Side-chain replacements in a minibinder against a Clostridium PhnB-like protein

The target was a PhnB-like domain-containing protein from Clostridium.

Target sequence: MALELAPFLFMNGRGNEAIEFYKEALNAEVIFKQTKDCSNNDKISSYITYSIVKIGETNINISDVFPGMDYQEGNQVSICINLDDVQEAKRIYEKLIEGGEIMSELKKTHFSPAHALIKDKFGIIFQIYTTIK

Starting minibinder, 68 residues: SVEREAVEFARDVLRELTKDPNSEKAKEMLEENGIDFEGVKKVVKYYKGDKGKVMRFLTKLYANIAAQ

Predicted starting complex, target first:
């Protein structure tokens, strides 16, 4: 089977919350989701051991790290959301910025009718990049 | 090794699902590892029965669970 490249996103116990957020923000479809209940400080919570999430034409994986393992957000990698609908780009932008950080606001540039760079509330960096139809 | 176990698991499950998409043996193998049988059937349908993709999926799933 040929080489395939896919983003594999690690969350710090918020995996299921992230999946639900991407279902709303990006119209993500959950193809597969494996969970495990985890007891922590007398609280039982579910975390994602493995998942396949379809966003548009791309599959991504989302999993939680083990409770208590080191977890650090980076800033050098982004996932580019390509589309040709400025109104949909605006809708996605407004959702993704909830609880996140705007690194570059959604605006027209010399190369895109609507372009943005966002770190979402889970630390995932997205680039919104529209093109003309 | 976990790697060998994952490949053997994936091969055995795929063989059973190829014989019968509703194989009771495949269901038992998956559920013994805490894996939802209906979820796996959805993946097989999603990949349109592509054996290479299903094999990779099952191998990775088993290995990920074993690493937890």
């Amino acid at each position: 089977m040929a080489l395939e490249l896919a983003p594999f996103l690690f969350m710090n116990g918020r995996g299921n919350e992230a999946i639900e957020f991407y279902k709303e923000a990006l119209n993500a479809e959950v193809i597969f989701k494996q969970t495990k209940d985890c007891s922590n400080n007398d609280k039982i919570s579910s975390y994602i051991t493995y998942s396949i999430v379809k966003i548009g034409e791309t599959n991504i994986n989302i999993s939680d790290v083990f409770p208590g393992m080191d977890y650090q957000e980076g800033n050098q990698v982004s996932i580019c959301i390509n589309l040709d609908d400025v109104q949909e780009a605006k809708r996605i932008y407004e959702k993704l910025i909830e609880g996140g950080e705007i690194m570059s606001e959604l605006k027209k540039t010399h190369f895109s009718p609507a372009h943005a760079l966002i770190k979402d509330k889970f630390g995932i960096i997205f680039q919104i990049y529209t093109t003309i139809k | 090794s976990v790697e060998r176990e994952a490949v053997e698991f994936a091969r055995d499950v795929l063989r059973e699902l190829t014989k019968d998409p509703n194989s009771e043996k495949a269901k038992e193998m998956l559920e013994e590892n805490g894996i939802d049988f209906e979820g796996v059937k959805k993946v097989v349908k999603y990949y349109k029965g592509d054996k290479g993709k299903v094999m990779r999926f099952l191998t990775k799933l088993y290995a990920n669970i074993a690493a937890q």

All structures and binding outcomes described here were computed, and none was measured.

Round 1 put tryptophan in place of Arg56, in helix 4 of the binder. Carrying it, the binder was predicted to bind more weakly than the baseline, at this point the starting design. Arginine had rested against the target's Met1, hydrogen-bonded to the backbone of Ala2 and formed a salt bridge with Glu4. Tryptophan kept only the Met1 contact. The binder's Lys60 gained a hydrogen bond to target Tyr50 and its Asn64 reached target Phe66, while its Lys53 left Met1. The gains apparently could not make up for arginine's polar interactions.

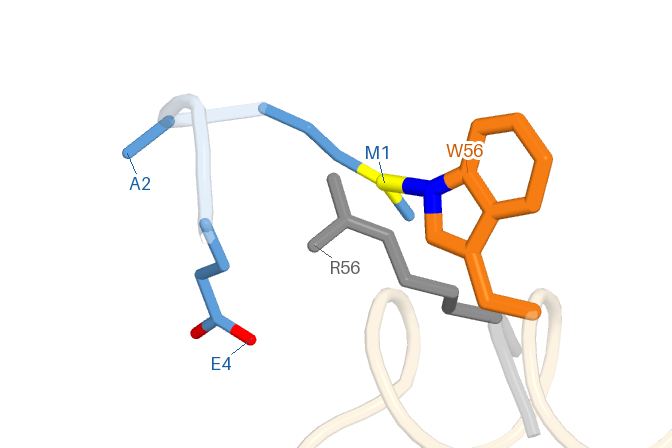
Tryptophan in place of Arg56 beside target Met1, Ala2 and Glu4, with the old side chain gray, the new one orange and target residues blue. Throughout, dashed lines are the polar contacts of just the one model drawn; a bond that most other predictions lack is treated as absent in the text.

Round 2 put tyrosine in place of Phe57, also in helix 4, and the predicted effect was much weaker binding. Phenylalanine had nestled against the target's Phe32, Tyr50 and Ile52, a largely hydrophobic patch on its strands. With tyrosine, the binder could not be placed reliably on the target. The residues differ only by a hydroxyl, which suggests that the patch had no room or no hydrogen-bonding partner for it.

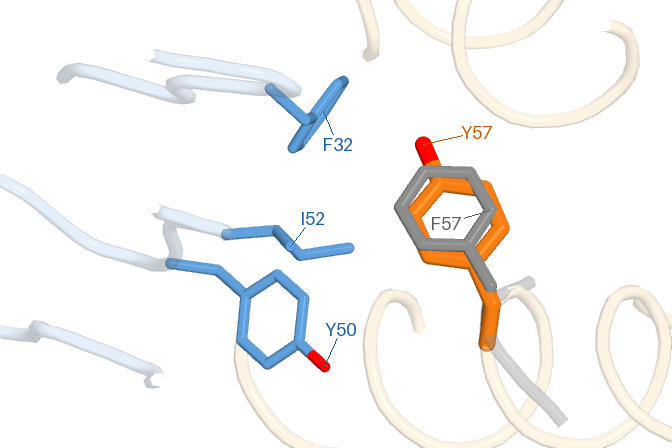
Tyrosine in place of Phe57, with target Phe32, Tyr50 and Ile52.

Round 3 tried glutamate in place of the binder's Arg56; predicted affinity decreased relative to the baseline. Glutamate still lay against target Met1, but the hydrogen bond to Ala2 and the salt bridge to Glu4 were gone, and a negative charge now sat near that target acid. Tryptophan had lost the same interactions, so contact with Met1 alone seemed insufficient here.

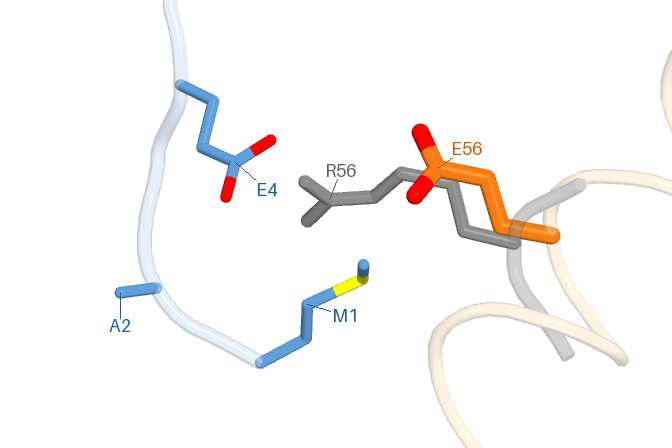
Glutamate in place of Arg56, with target Met1, Ala2 and Glu4.

Round 4 put lysine in place of Ile35, in a binder loop. In the modelled complex, this was a strongly affinity-reducing change. Isoleucine had only grazed the target's Phe32 and Gln34, yet the variant had no dependable binding arrangement. Such light contacts did not explain so large a loss. Isoleucine may have supported the binder's own fold in a way that a charged side chain could not.

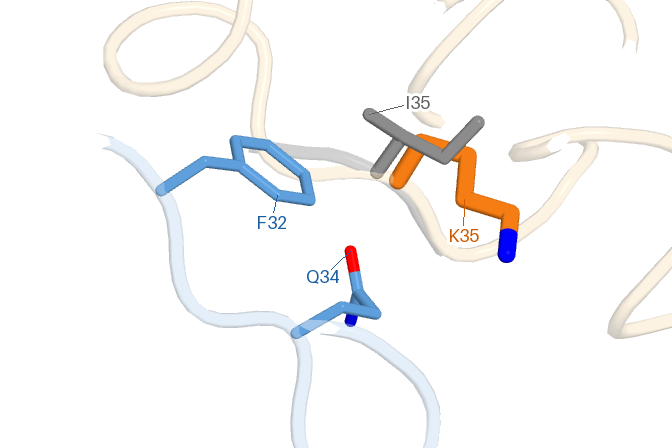
Lysine in place of Ile35, with target Phe32 and Gln34.

In round 5, carrying isoleucine in place of Phe57, the binder was expected to bind far more weakly than the baseline. Its position on the target became uncertain, leaving no trustworthy counterpart to the ring's contacts with target Phe32, Tyr50 and Ile52. Isoleucine is hydrophobic too, but it is shorter and branches next to the backbone, so the patch appeared to select for shape as well as nonpolar character.

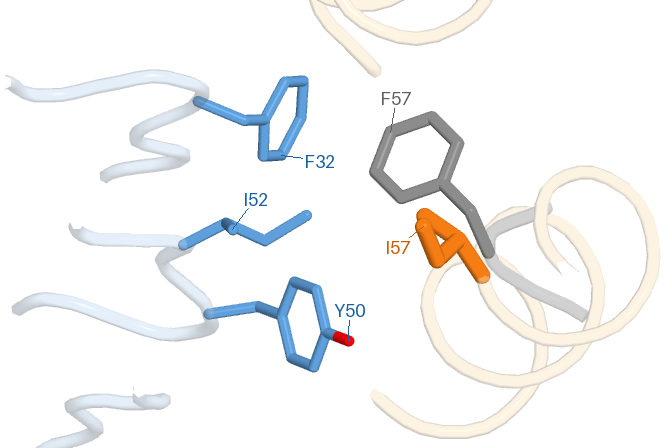
Isoleucine in place of Phe57, with target Phe32, Tyr50 and Ile52.

Round 6 put proline in place of Lys53, in binder helix 4, and the predicted effect was weaker binding. Lysine had leaned on target Met1 and paired with the charge of Glu4, whereas proline made no lasting contact with the target. Losing the salt bridge was a plausible cause. Proline also lacks a backbone amide hydrogen and may have disturbed the helix.

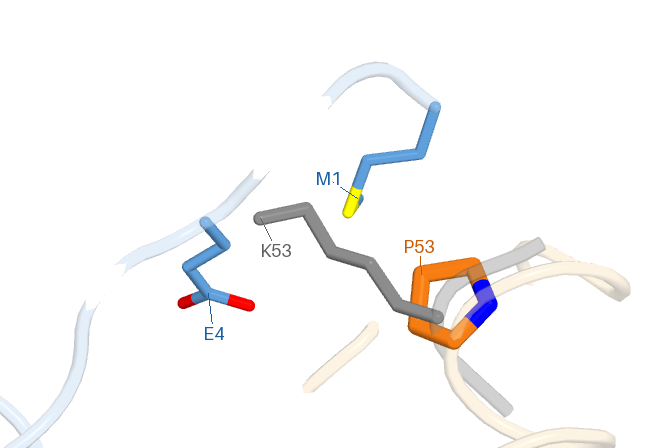
Proline in place of Lys53, with target Met1 and Glu4.

Round 7 combined phenylalanine in place of Val40, in binder helix 3, with tyrosine in place of Asn64, in helix 4; computed affinity fell below the baseline. Position 40 only brushed target Phe32, before and after. Asn64 had skimmed target Thr49 and Tyr50, while tyrosine settled against Phe8, Tyr50 and Val65. Elsewhere, the binder's Gln68 lost contact with target Phe66. Either new ring could have been too bulky, but their effects could not be separated. The starting design remained the baseline.

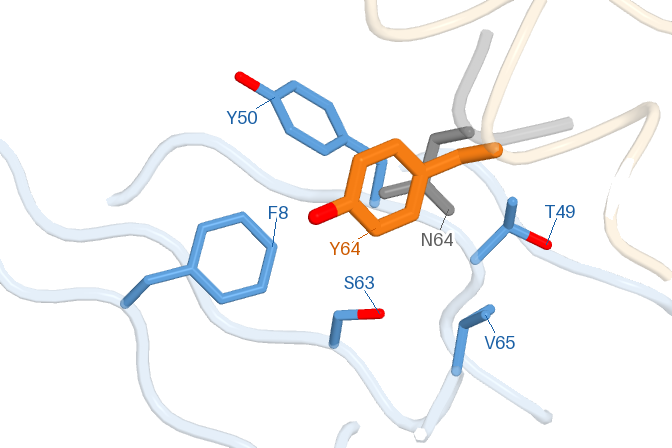
Tyrosine in place of Asn64, with target Phe8, Thr49, Tyr50, Ser63 and Val65.

Round 8 put lysine in place of Gly39, in binder helix 3, and arginine in place of Lys53, in helix 4. For the modelled complex, the pair was an affinity-enhancing change. Glycine had hardly reached target Phe32, but lysine lay against that residue and hydrogen-bonded to the backbone of target Lys33, a good use of a long hydrocarbon stem with a polar tip. Arg53 preserved the contact with target Met1 and the salt bridge with Glu4. The binder's Ala67 also met target Phe66, while its Lys42 lost a hydrogen bond to the backbone of target Val30. Position 39 showed the more obvious change, but neither replacement was tried alone. Both were carried into the new baseline.

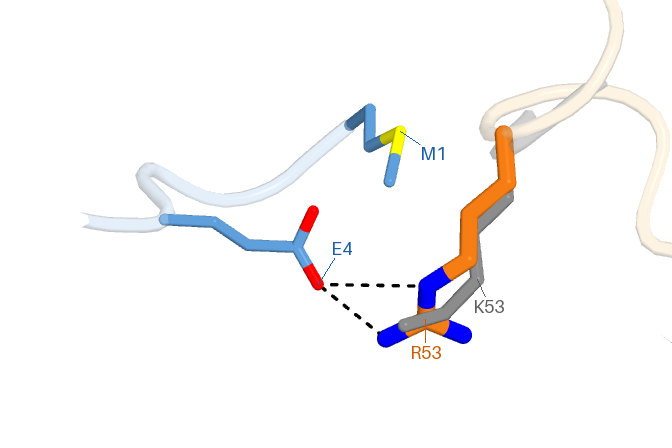
Arginine in place of Lys53, with target Met1 and Glu4.

In round 9, carrying alanine in place of Glu32 in helix 2, the binder was predicted to bind about as well as the baseline. Neither side chain had a persistent contact with the target, so removing the charge presumably altered little at the interface. The replacement was not kept.

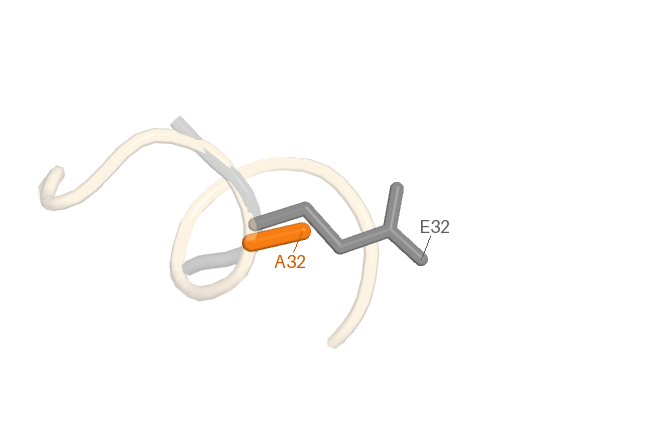
Alanine in place of Glu32, with no target residue near enough to draw.

Round 10 put arginine in place of Lys27, also in binder helix 2, and the expected effect was binding neither appreciably stronger nor weaker. One positive side chain replaced another at a position where neither engaged the target consistently. The baseline stayed as it was.

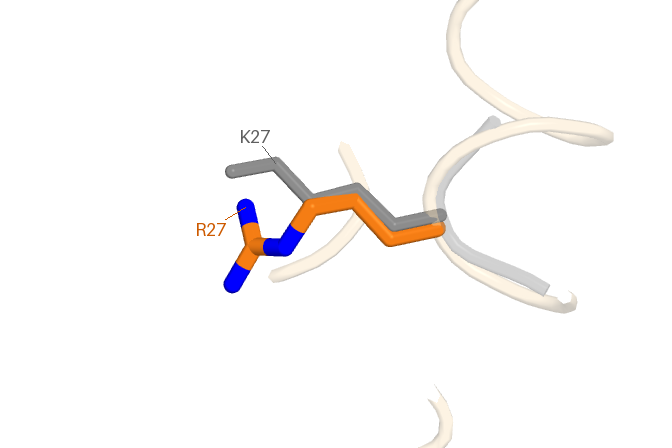
Arginine in place of Lys27, with no target residue near enough to draw.

Round 11 tried methionine in place of Lys60, in binder helix 4; predicted affinity increased relative to the baseline. Both side chains rested on target Tyr50, and the only change elsewhere was that the binder's Arg53 came away from target Met1. With no new contact to account for the gain, the explanation may lie in chemistry: methionine offers an aromatic ring a flexible chain of similar length, without a charge that is costly to shield from water. Met60 joined the baseline.

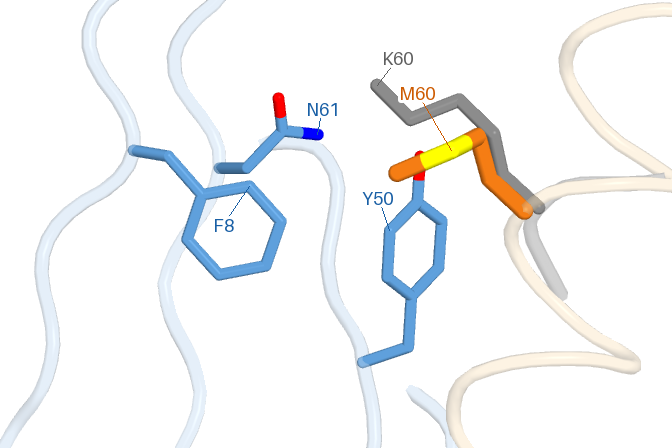
Methionine in place of Lys60, with target Phe8, Tyr50 and Asn61.

Round 12 put phenylalanine in place of Tyr46, in binder helix 3. In the computed complex, this was an affinity-reducing change. The ring still sat against the target's Ile31, Lys54 and Asn59, but without the hydroxyl the hydrogen bond to Asn59 disappeared. Since the other contacts held, that bond was probably what made tyrosine preferable.

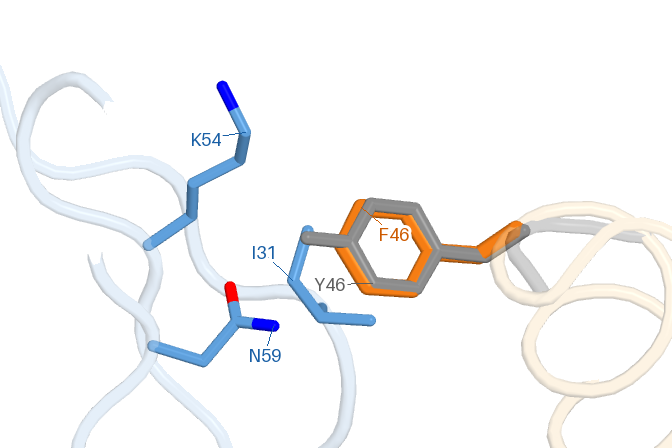
Phenylalanine in place of Tyr46, with target Ile31, Lys54 and Asn59.

In round 13, carrying alanine in place of Leu61 in helix 4, the binder was predicted to bind far more weakly than the baseline. Leucine had fitted against target Phe32, Gln34 and Tyr50, whereas alanine made only a glancing contact with Tyr50. The binder's Ile65 picked up target Phe32 and Tyr50 and gave up Thr49. That adjustment apparently could not compensate for the gap left by the smaller side chain.

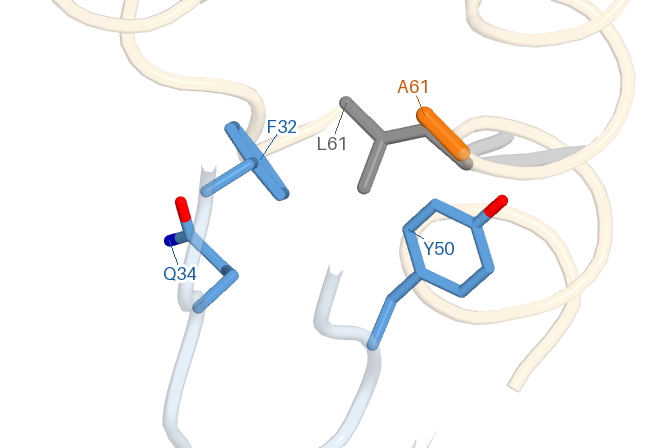
Alanine in place of Leu61, with target Phe32, Gln34 and Tyr50.

Round 14 put isoleucine in place of the binder's Leu61, and the predicted effect was much weaker binding. Isoleucine reached the same target residues, Phe32, Gln34 and Tyr50, but the interface changed around it. Hydrogen bonds were lost between the backbone of binder Gly34 and target Gln34, and between binder Arg56 and the backbone of target Ala2, and binder Ile65 left target Thr49. In exchange, binder Asn64 bonded to the backbone of Thr49 and binder Gln68 met target Lys36. Moving the side chain's branch closer to the backbone may have changed how the whole binder was seated.

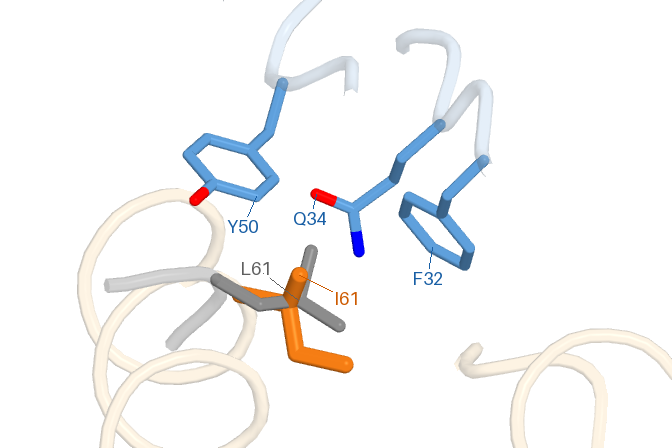
Isoleucine in place of Leu61, with target Phe32, Gln34 and Tyr50.

Round 15 tried lysine in place of the binder's Leu61; computed affinity dropped far below the baseline. No reliable arrangement of the complex emerged, so the new contacts could not be read. Lysine would have brought a charge into the space between target Phe32 and Tyr50, where burying it was probably expensive.

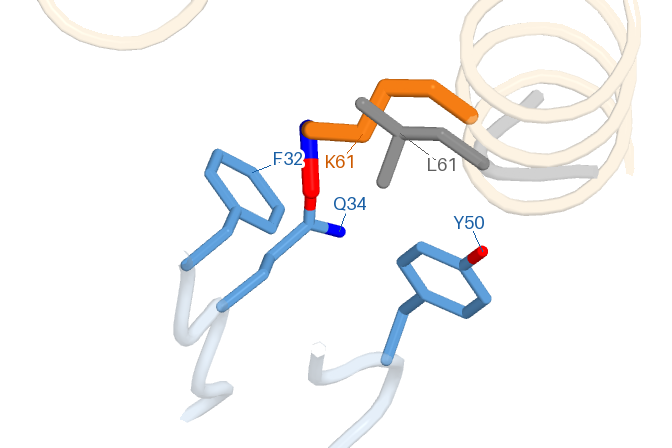
Lysine in place of Leu61, with target Phe32, Gln34 and Tyr50.

Round 16 put methionine in place of the binder's Phe57. For the modelled complex, this was a strongly affinity-reducing change. Methionine kept contact with target Phe32 and Tyr50 but missed Ile52, and the neighbouring binder residue Arg56 lost its hold on target Met1, Ala2 and Glu4. New contacts from binder Tyr47 to target Ile52 and binder Met60 to target Phe8 did not offset this, nor did a hydrogen bond from binder Asn64 to the backbone of target Thr49. Together with the tyrosine and isoleucine results, this pointed to a need for a flat, wholly nonpolar ring.

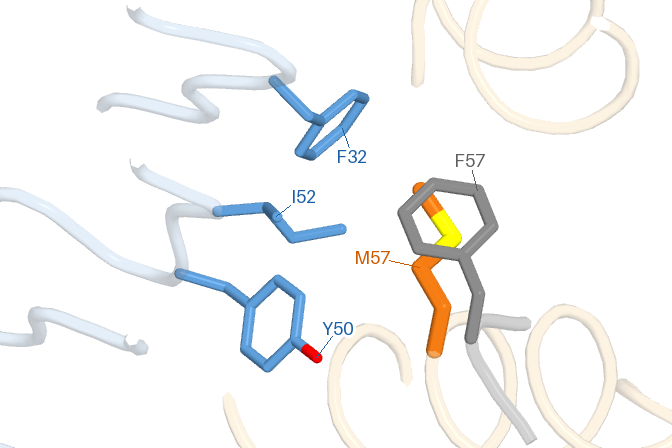
Methionine in place of Phe57, with target Phe32, Tyr50 and Ile52.

In round 17, carrying leucine in place of Ala67 at the end of helix 4, the binder was expected to bind more weakly than the baseline. Alanine had sat snugly against Phe66, in a target loop, but the larger leucine only grazed it. The binder's Arg56 also lost its hydrogen bond to the backbone of target Ala2. A small side chain may have allowed the helix a closer approach.

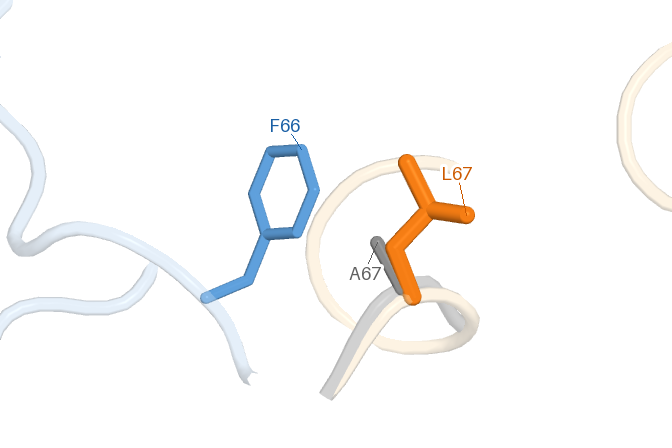
Leucine in place of Ala67, with target Phe66.

Round 18 combined lysine in place of the binder's Ile35 with glutamate in place of its Leu61, and the predicted effect was much weaker binding. Leucine had been lodged against target Phe32, Gln34 and Tyr50, with isoleucine at the fringe of the first two, but the variant could not be positioned with any certainty. Lys35 alone had already done this, so the glutamate's share was unknown, although a charge seemed ill suited to leucine's site.

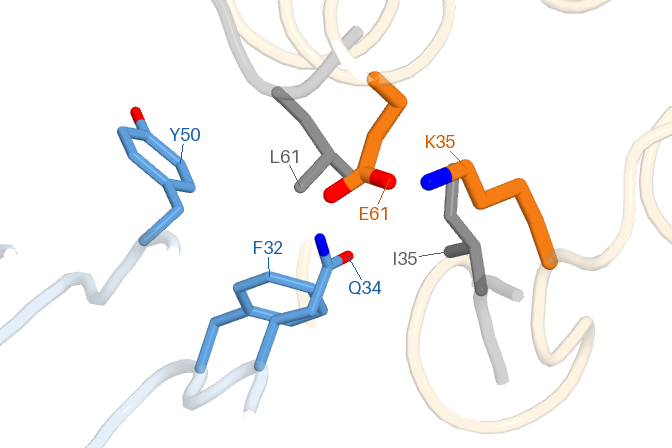
Glutamate in place of Leu61 and lysine in place of Ile35, with target Phe32, Gln34 and Tyr50.

Round 19 tried methionine in place of Asn64, in binder helix 4; predicted affinity rose above the baseline. In that baseline, asparagine had rested on target Tyr50 alone, and methionine extended the contact to Phe8 and Val65. The binder's Gln68 gained a contact with target Lys36 and a hydrogen bond to target Thr49, while its Ile65 left Thr49. Covering more hydrophobic surface probably helped. Tyrosine had reached the same residues in round 7, so either methionine's flexibility gave a better fit or the accompanying replacement at position 40 had hidden a benefit. Met64 was kept.

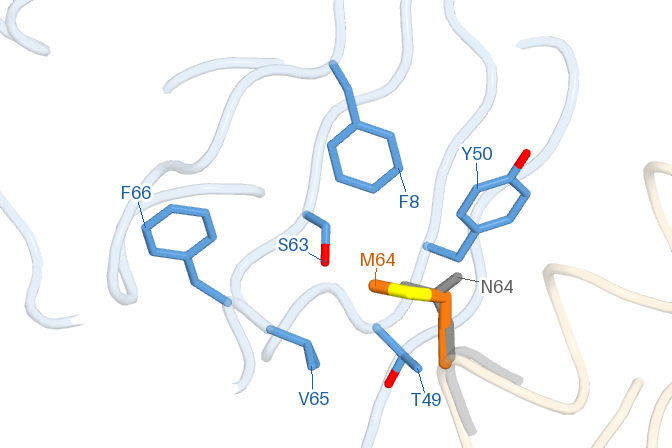
Methionine in place of Asn64, with target Phe8, Thr49, Tyr50, Ser63, Val65 and Phe66.

The best design overall carried lysine in place of Gly39, arginine in place of Lys53, and methionine in place of both Lys60 and Asn64. It was predicted to bind far better than the starting design, and its interface was modelled with confidence.

Final sequence: SVEREAVEFARDVLRELTKDPNSEKAKEMLEENGIDFEKVKKVVKYYKGDKGRVMRFLTMLYAMIAAQ

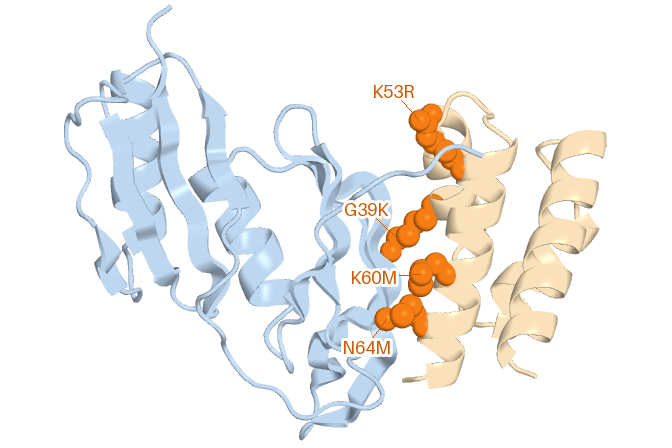
The whole final complex, with the target pale blue, the binder pale orange and the side chains that differ from the start as orange spheres.

Against this target, the predictions favored a closely fitted hydrophobic centre over target Phe32 and Tyr50, supplied by phenylalanine at binder position 57 and leucine at 61. Even conservative replacements of these two were very costly. Beside them, methionine was preferred to the original polar residues at binder position 60, on target Tyr50, and at 64, across target Phe8, Tyr50 and Val65. The binder's Val43 on target Phe32, and its Gly34 and Ile65 at target Gln34, also belonged to the final interface but were never varied.

Around that centre, the predictions favored specific polar partners: arginine at binder position 56 for target Glu4 and the Ala2 backbone, a positive residue at 53 for Glu4, and tyrosine at 46 for target Asn59. Lysine at binder position 39, reaching target Phe32 and the Lys33 backbone, was favored in combination with arginine at 53. The changes they disfavored in the binder were added polarity or a different shape at 57 or 61, lysine at 35, proline at 53, loss of the arginine at 56 or the hydroxyl at 46, and the bulk of leucine at 67. The replacements tried in helix 2, away from the target, offered no predicted gain.